Researcher: The target is the KEOPS complex Pcc1-like subunit from Candidatus Bathyarchaeota archaeon: MERVDPSGPVYAEITIDLPGDLADVMEGSLAPEVERPTSERSQVEVVAGEGKLVIRIKASDVAALRAAVNSYLRWVGAILDVVGSIE

The starting nanobody, numbered sequentially, is: QVQLQESGGGLVQAGGSLRLSCAASGTTSSISRAGWYRQAPGKEREFVATIRRSGYTKYADSVKGRFTISRDNAKNTVYLQMNSLKPEDTAVYYCAVPDISESGFGNEFPYWGQGTQVTVSS

Co-folded model of the target and the binder:
């Protein structure tokens, strides 16, 4: 495991193009997790609109950033699998 | 540039009800998230409620069960139904929205209305 860089916060922004109302569905599915009290290691915000879902992450270090990115992309993938099963 | 206009404030007796409205203009998109905040004289502005585009809501403990936030996406309007009002609810109520193109973290709301006064008498 690589050592965490202590030099300050790190950021990621993930933009996903989504058709129709799917971005709104995704935002609603992620909202409970985003609205929980911020962990000491990361903050996350989700915005939906204009056929896009944007996930913004601020983390204290690279390890926290990786954990948050992995968690949210896994969650997004699971939701997309559910939506895809009903098309 | 988003502009917000609050309305619906006024003087009401304790136990009464008021409904606040916040109309957003200067954007063609539905607002992604909106909130109500309030400020009593000499105090800091405090959180009251938020609602997301999806309909997910969050409330301050002091207003749960008495206040209901709602929205009409077609009109770009957010509402705050205030029931069972108490004198401690007296404040200027502000509506606030984030910039959806520059969404911040936590309670970062760059756009605020001018406020509407709510006064609850005993």
């Amino acid at each position: 495991m690589e050592r965490v860089d202590p030099s300050g916060p790190v950021y990621a922004e993930i933009t996903i193009d989504l058709p129709g109302d799917l971005a709104d569905v995704m935002e609603g599915s992620l909202a409970p997790e985003v609205e929980r009290p911020t962990s000491e290691r990361s903050q996350v915000e989700v915005v939906a609109g204009e056929g896009k879902l944007v996930i913004r992450i601020k983390a204290s270090d690279v390890a926290a950033l990786r954990a948050a990115v992995n968690s949210y992309l896994r969650w997004v993938g699971a939701i997309l699998d559910v939506v895809g099963s009903i098309e | 540039q988003v502009q917000l206009q609050e309305s619906g404030g006024g003087l009401v007796q304790a136990g009464g009800s008021l409904r606040l409205s916040c109309a957003a203009s200067g954007t063609t998109s539905s607002i992604s998230r909106a909130g109500w905040y309030r400020q009593a004289p000499g105090k800091e502005r405090e959180f009251v409620a938020t609602i997301r585009r999806s309909g997910y809501t969050k409330y301050a403990d002091s207003v749960k069960g008495r206040f209901t936030i709602s929205r009409d996406n077609a009109k770009n309007t957010v509402y705050l139904q205030m029931n069972s009002l108490k004198p401690e609810d007296t404040a200027v109520y502000y509506c606030a929205v984030p910039d959806i193109s520059e969404s911040g973290f936590g309670n970062e709301f760059p756009y605020w209305g001018q406020g509407t006064q709510v006064t609850v008498s005993s």

Modeller: All structures and binding outcomes here are computed predictions, not measurements.

Researcher: Which way does binding move with the binder's tyrosine 56 to histidine and glycine 104 to histidine?

Modeller: Downward, by prediction, with no reliable bound pose. Tyr56 rests against target Ala31, Pro32 and Glu35, while Gly104 only grazes target Glu45. A smaller, more polar ring at 56 may cover that helix poorly, but either substitution could be responsible.

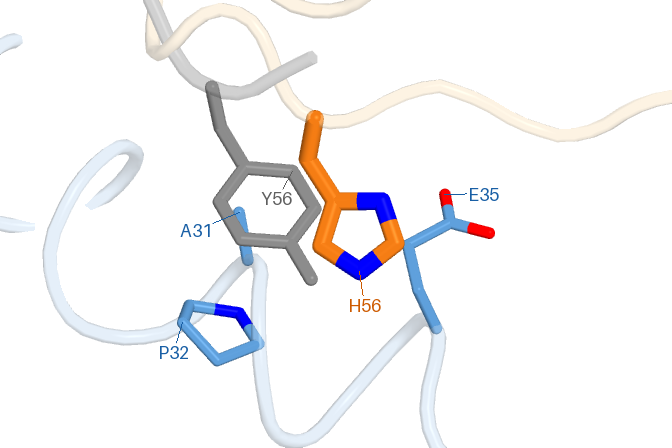
Tyrosine 56 to histidine, old side chain gray and new orange, with target Ala31, Pro32 and Glu35 in blue. Only one of the repeated predictions is pictured each time, with dashes for its possible hydrogen bonds; the text goes by what most predictions agree on, which may be fewer bonds.

Researcher: How does arginine 52 to glutamate with phenylalanine 105 to tyrosine look?

Modeller: Very poor; predicted binding falls sharply, and no clear pose emerges. Arg52 forms salt bridges with target Glu27, Glu35 and Glu45, which would probably repel glutamate. Tyrosine may also disturb Phe105's packing across the target's strands.

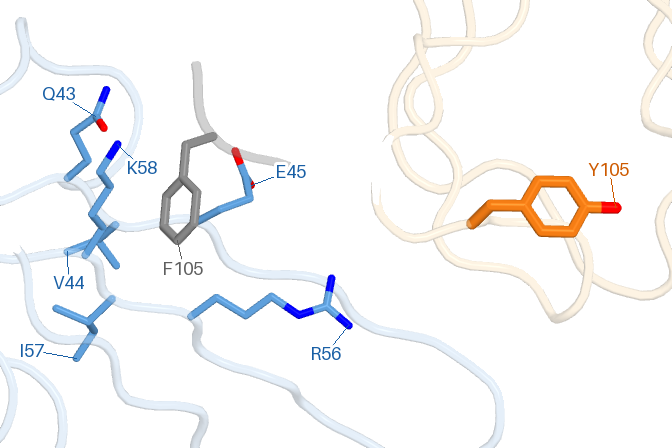
Phenylalanine 105 to tyrosine, overlaid on the earlier pose, near target Val44 and Ile57.

Researcher: Suppose we change arginine 53 to histidine. What happens?

Modeller: Binding would likely improve greatly, and this becomes the baseline. Arginine's salt bridge to target Asp24 and hydrogen bond to the Ala48 backbone give way to a hydrogen bond with Asp24 and packing against Ala48. Binder Ser54 gains contacts with target Asp24 and Glu27, although binder Arg52 loses its Glu27 bridge. The compact ring may let the loop settle closer.

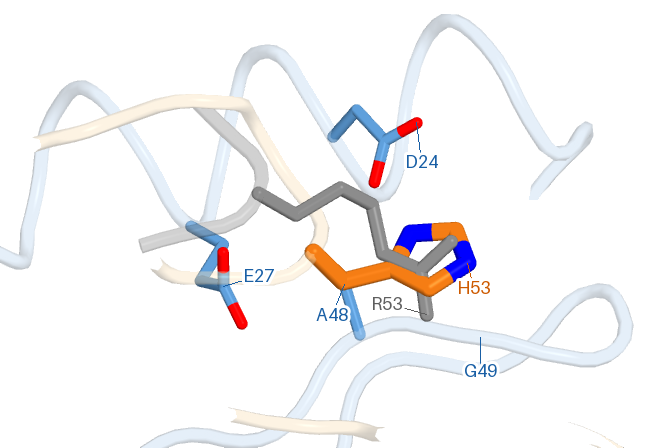
Arginine 53 to histidine, near target Asp24, Glu27 and Ala48.

Researcher: Does serine 30 to histidine with serine 54 to asparagine weaken binding?

Modeller: Yes, it is predicted to be far weaker, without a dependable pose. Ser30 only brushes target Glu50, but Ser54 nestles against target Asp24 and hydrogen-bonds to Glu27, so crowding there is plausible.

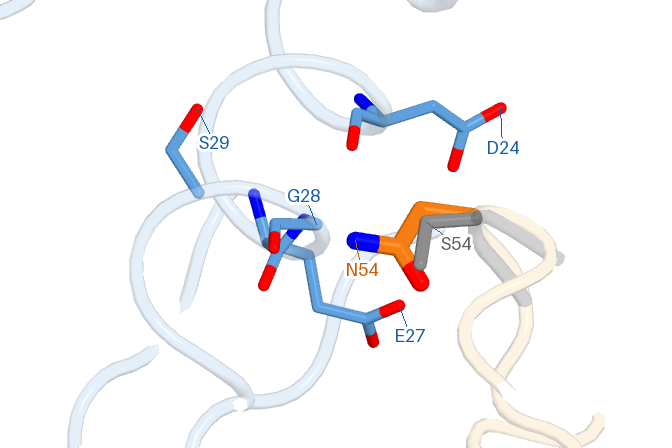
Serine 54 to asparagine, overlaid on the earlier pose, near target Asp24 and Glu27.

Researcher: Might phenylalanine 105 to tyrosine with glycine 106 to aspartate bind more poorly?

Modeller: Yes, much poorer binding is expected, and placement becomes uncertain. Phe105 lies against target Tyr11, Gln43 to Glu45 and Arg56 to Lys58. A hydroxyl may fit badly there, and aspartate could be repelled by target Glu45, which Gly106 skims.

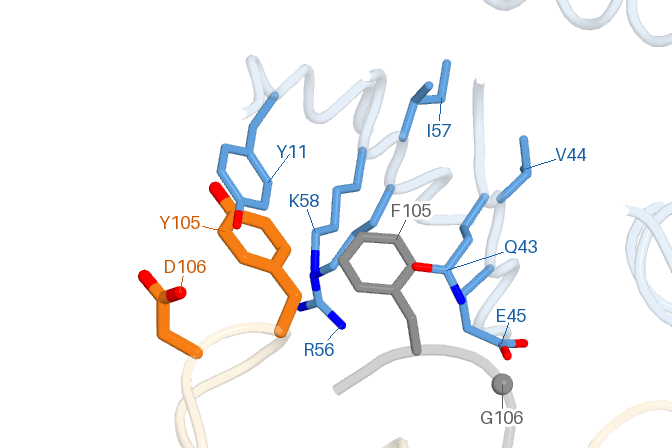
Phenylalanine 105 to tyrosine and glycine 106 to aspartate, overlaid on the earlier pose, near target Tyr11 and Glu45.

Researcher: Which direction does serine 101 to asparagine with phenylalanine 105 to tyrosine take?

Modeller: Steeply downward for predicted binding. Tyr105 still meets target Tyr11 and Arg56 to Lys58, but loses Gln43 to Glu45, suggesting that the hydroxyl displaces the ring. Binder position 101 also loses its faint touch on target Arg56.

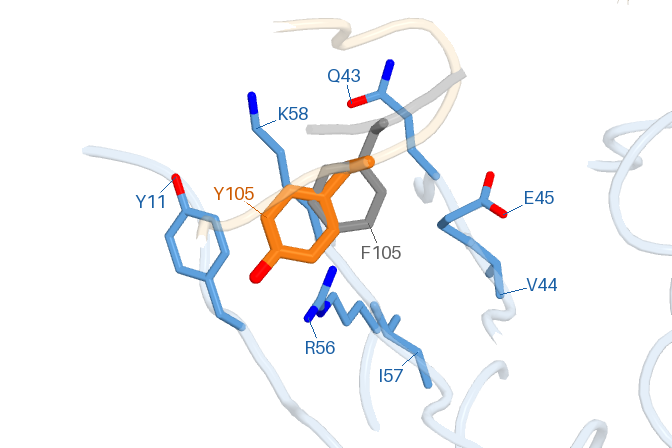
Phenylalanine 105 to tyrosine, near target Tyr11, Gln43 and Arg56.

Researcher: How does serine 32 to glycine with arginine 33 to tyrosine look?

Modeller: Very poor; modelled binding drops steeply, leaving no trustworthy pose. Ser32 hardly reaches target Glu27 and Val47, whereas Arg33 forms a salt bridge with target Glu45 that tyrosine cannot reproduce.

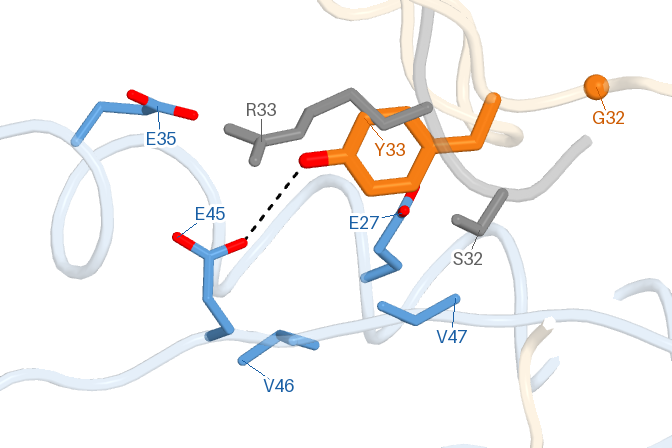
Serine 32 to glycine and arginine 33 to tyrosine, near target Glu27, Glu45 and Val47.

Researcher: Suppose we introduce arginine 52 to tyrosine alone?

Modeller: Binding would probably weaken greatly, with no settled pose. Arg52 bridges to target Glu35 and Glu45 and hydrogen-bonds to the Val46 backbone. This baseline may depend on its charge to offset those acids.

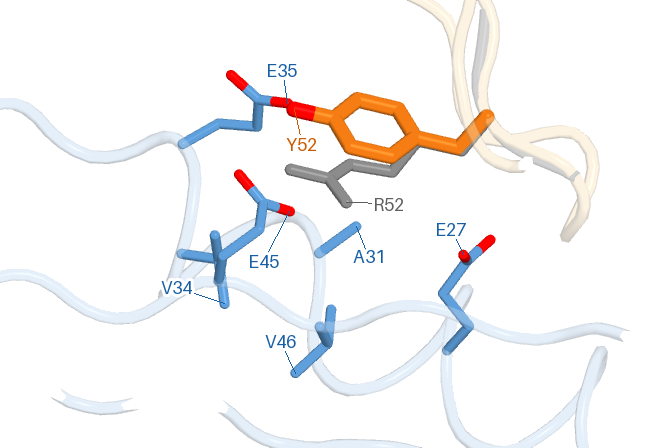
Arginine 52 to tyrosine, overlaid on the earlier pose, near target Glu35 and Glu45.

Researcher: Does glycine 104 to asparagine with phenylalanine 105 to threonine make a weaker binder?

Modeller: Yes, far weaker by prediction, and it cannot be placed reliably. Threonine is probably too small to span the strands as Phe105 does, though added bulk at 104, beside target Glu45, may contribute.

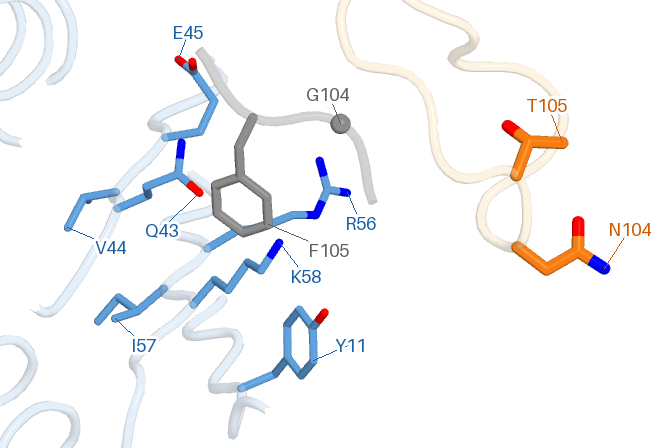
Glycine 104 to asparagine and phenylalanine 105 to threonine, overlaid on the earlier pose, near target Glu45 and Ile57.

Researcher: Might serine 30 to threonine with serine 54 to lysine bind less well?

Modeller: Yes, far poorer binding is expected, with no convincing pose. Lysine could complement target Asp24 and Glu27 in charge, but may not fit Ser54's snug site. Ser30 changes too, so the cause stays open.

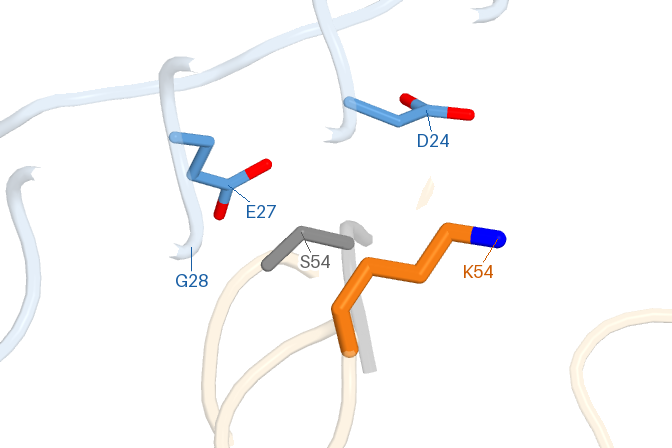
Serine 54 to lysine, near target Asp24, Glu27 and Gly28.

Researcher: Which way does binding go with arginine 33 to tyrosine alone?

Modeller: Sharply downward in the prediction, again without a clear pose, so this substitution is damaging even with binder Ser32 intact. The cause may be the lost bridge to target Glu45, the ring's bulk, or both.

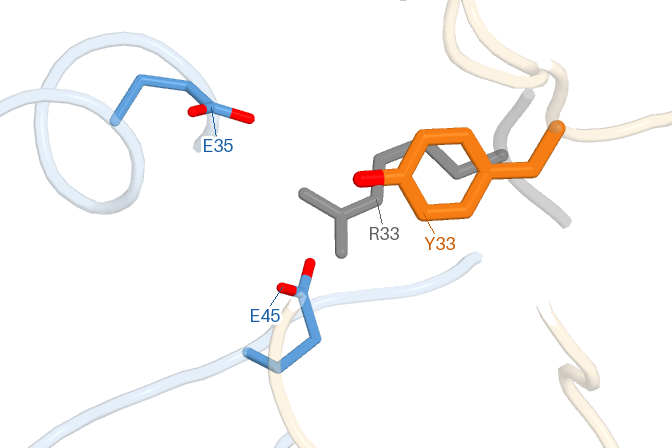
Arginine 33 to tyrosine, near target Glu35 and Glu45.

Researcher: How does histidine 53 to tryptophan look?

Modeller: Very poor; computed binding deteriorates greatly, and the pose is unresolved. Histidine fits between target Asp24 and Ala48, where a double ring is probably too large.

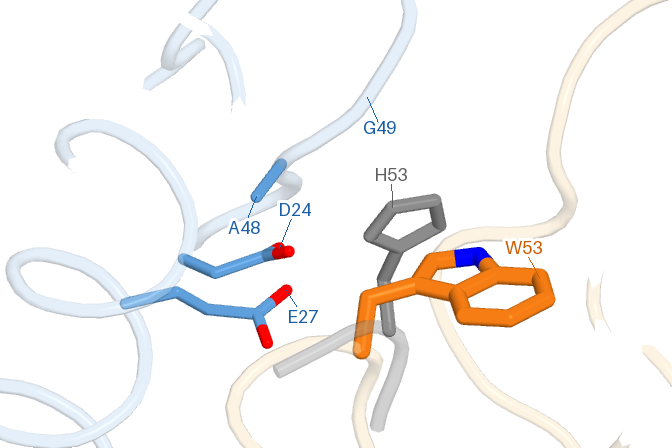
Histidine 53 to tryptophan, overlaid on the earlier pose, near target Asp24 and Ala48.

Researcher: Suppose we combine proline 98 to lysine with serine 101 to glutamine?

Modeller: Binding would likely improve, and both join the baseline. Pro98 has no lasting contact, whereas Lys98 forms a salt bridge with target Glu45. Gln101 only brushes target Glu50, Lys52 and Arg56, while binder Ile100 gains packing against target Lys52 and Val54. The new bridge is a plausible cause, but neither substitution appears alone.

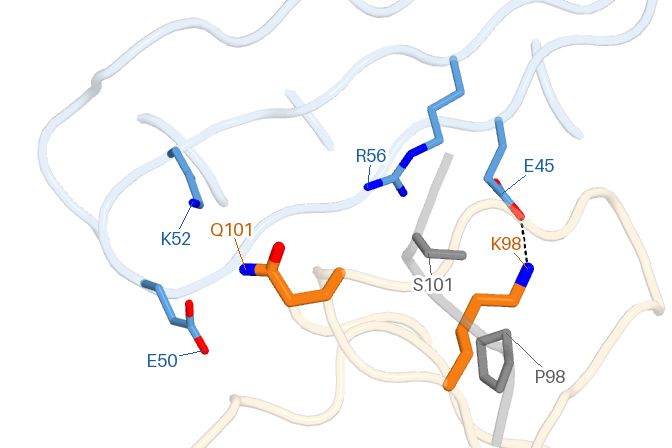
Proline 98 to lysine and serine 101 to glutamine, with the old binder overlaid on the new pose, near target Glu45 and Arg56.

Researcher: Does tyrosine 56 to arginine with glycine 104 to leucine weaken binding?

Modeller: Yes, it is predicted to be weaker. The new arginine bridges to target Glu35 and keeps contact with Pro32, but gives up Ala31. Leu104 makes a backbone hydrogen bond with target Glu45. However, binder Arg33 loses its bridges to both acids, and binder Arg52 trades target Glu45 for Glu27. The losses seem to outweigh the gains.

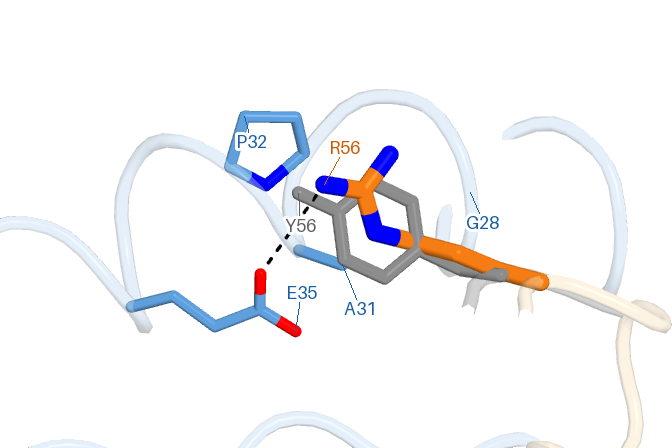
Tyrosine 56 to arginine, near target Ala31, Pro32 and Glu35.

Researcher: Might arginine 52 to tyrosine with aspartate 99 to glutamate bind more poorly?

Modeller: No; it is expected to bind better, and both enter the baseline. Tyr52 replaces arginine's salt bridges with packing along target Glu27, Ala31 and Glu35 and a hydrogen bond to Glu35. Binder Arg33 also loses its bridges, and neither residue at 99 holds a target contact. Binder Lys98 now pairs with target Glu45, which may explain why tyrosine succeeds this time, though an indirect effect of Glu99 is possible.

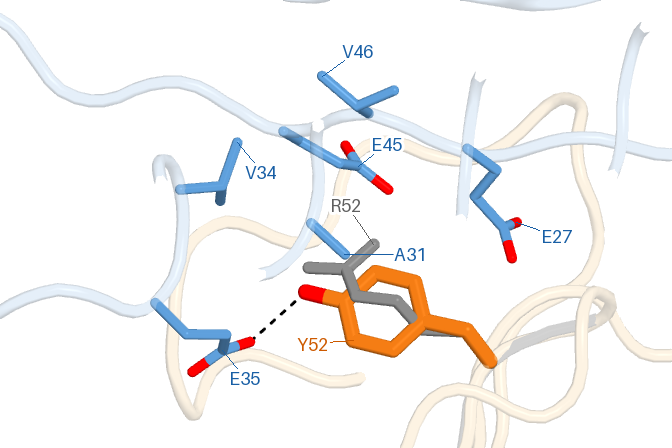
Arginine 52 to tyrosine, near target Glu27, Ala31 and Glu35.

Researcher: Which direction does histidine 53 to valine with glycine 104 to isoleucine take?

Modeller: Downward; predicted binding deteriorates. Val53 keeps a backbone hydrogen bond with target Glu27, but loses the Asp24 bond and the packing against Ala48 and Gly49. Ile104 exchanges a backbone hydrogen bond with target Glu45 for packing. Either change could matter.

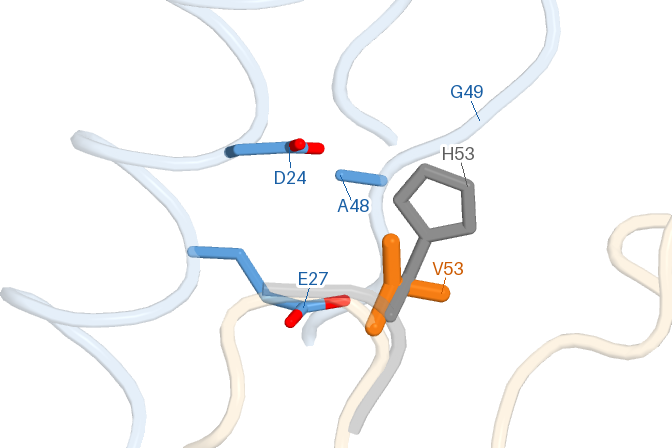
Histidine 53 to valine, near target Asp24, Ala48 and Gly49.

Researcher: How does lysine 98 to tryptophan look?

Modeller: Very poor; expected binding falls steeply, with no reliable pose. Tryptophan adds bulk and cannot form the salt bridge to target Glu45. Lysine seems worth keeping despite the like charge of target Arg56 nearby.

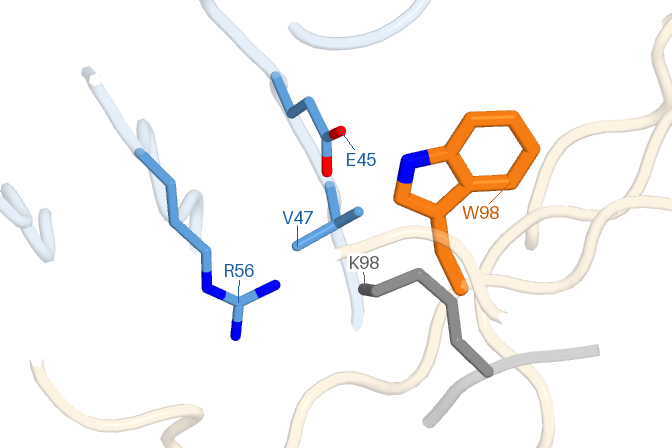
Lysine 98 to tryptophan, near target Glu45, Val47 and Arg56.

Researcher: Suppose we change tyrosine 56 to isoleucine?

Modeller: Binding would probably weaken greatly. Isoleucine meets target Gly28 instead of Ala31 and Pro32, and binder Tyr52 and Lys58 each lose a contact with target Glu35. The broad ring may hold its neighbours against the helix.

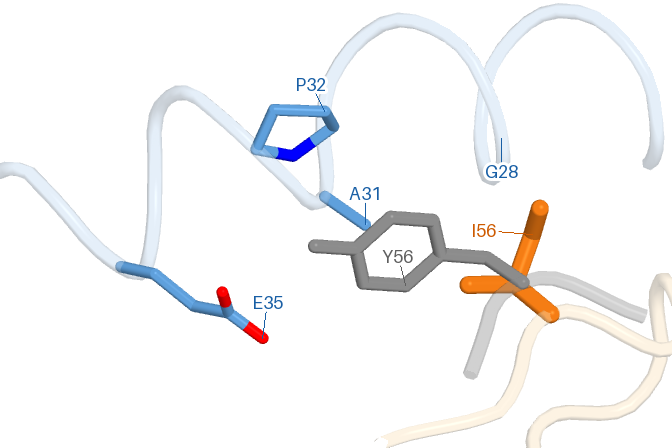
Tyrosine 56 to isoleucine, near target Gly28, Ala31 and Pro32.

Researcher: Does histidine 53 to serine make a weaker binder?

Modeller: Yes, this variant is predicted to be weaker. Serine hydrogen-bonds to target Glu27 and the Ala48 backbone, but that apparently cannot replace histidine's ring packing and its bond to target Asp24.

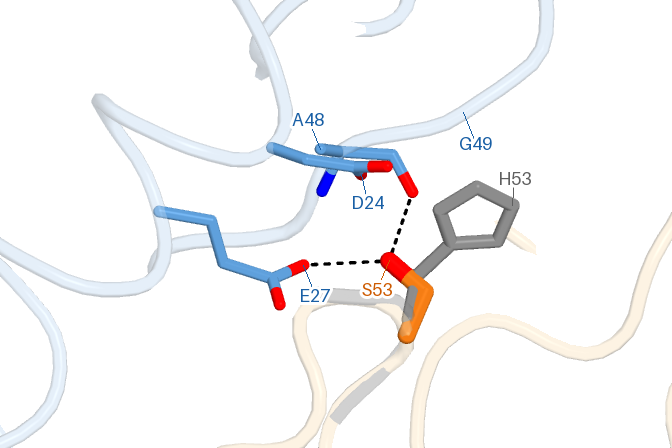
Histidine 53 to serine, near target Asp24, Glu27 and Ala48.

Researcher: Which design comes out best overall?

Modeller: The variant carrying Tyr52, His53, Lys98, Glu99 and Gln101, which has a confidently modelled interface and far better predicted binding than the start: QVQLQESGGGLVQAGGSLRLSCAASGTTSSISRAGWYRQAPGKEREFVATIYHSGYTKYADSVKGRFTISRDNAKNTVYLQMNSLKPEDTAVYYCAVKEIQESGFGNEFPYWGQGTQVTVSS

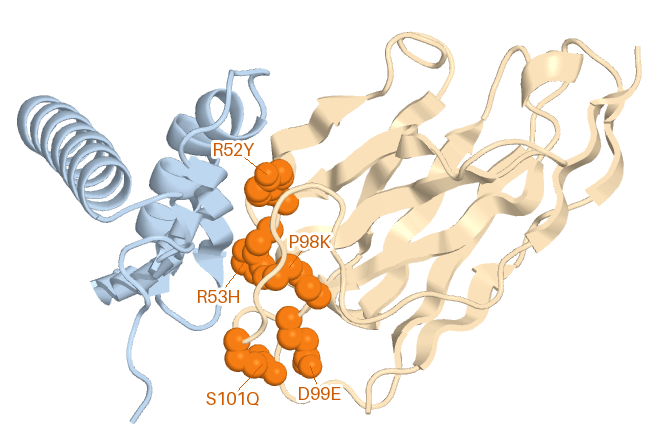
The final complex, target pale blue and binder pale orange, with substituted side chains as orange spheres.

Researcher: What does this target want from a binder?

Modeller: Along the target's acidic helical face, the predictions favor close packing and hydrogen bonds from CDR2: histidine at 53 against target Asp24, a small serine at 54 beside target Glu27, and tyrosine at 56 over target Ala31 and Pro32. Tyrosine at 52 is favored with binder Lys98 and Glu99 present, and joins binder Lys58 in holding target Glu35.

On the strands, they favor a positive partner for target Glu45, here binder Lys98, with hydrophobic packing from binder Ile100 and Phe105. They disfavor tryptophan at binder positions 53 or 98, serine at 53, isoleucine at 56 and, at least before Lys98 arrives, tyrosine at 33. Every variant replacing binder Ser54, Gly104 or Phe105 also fares worse, though always alongside another substitution.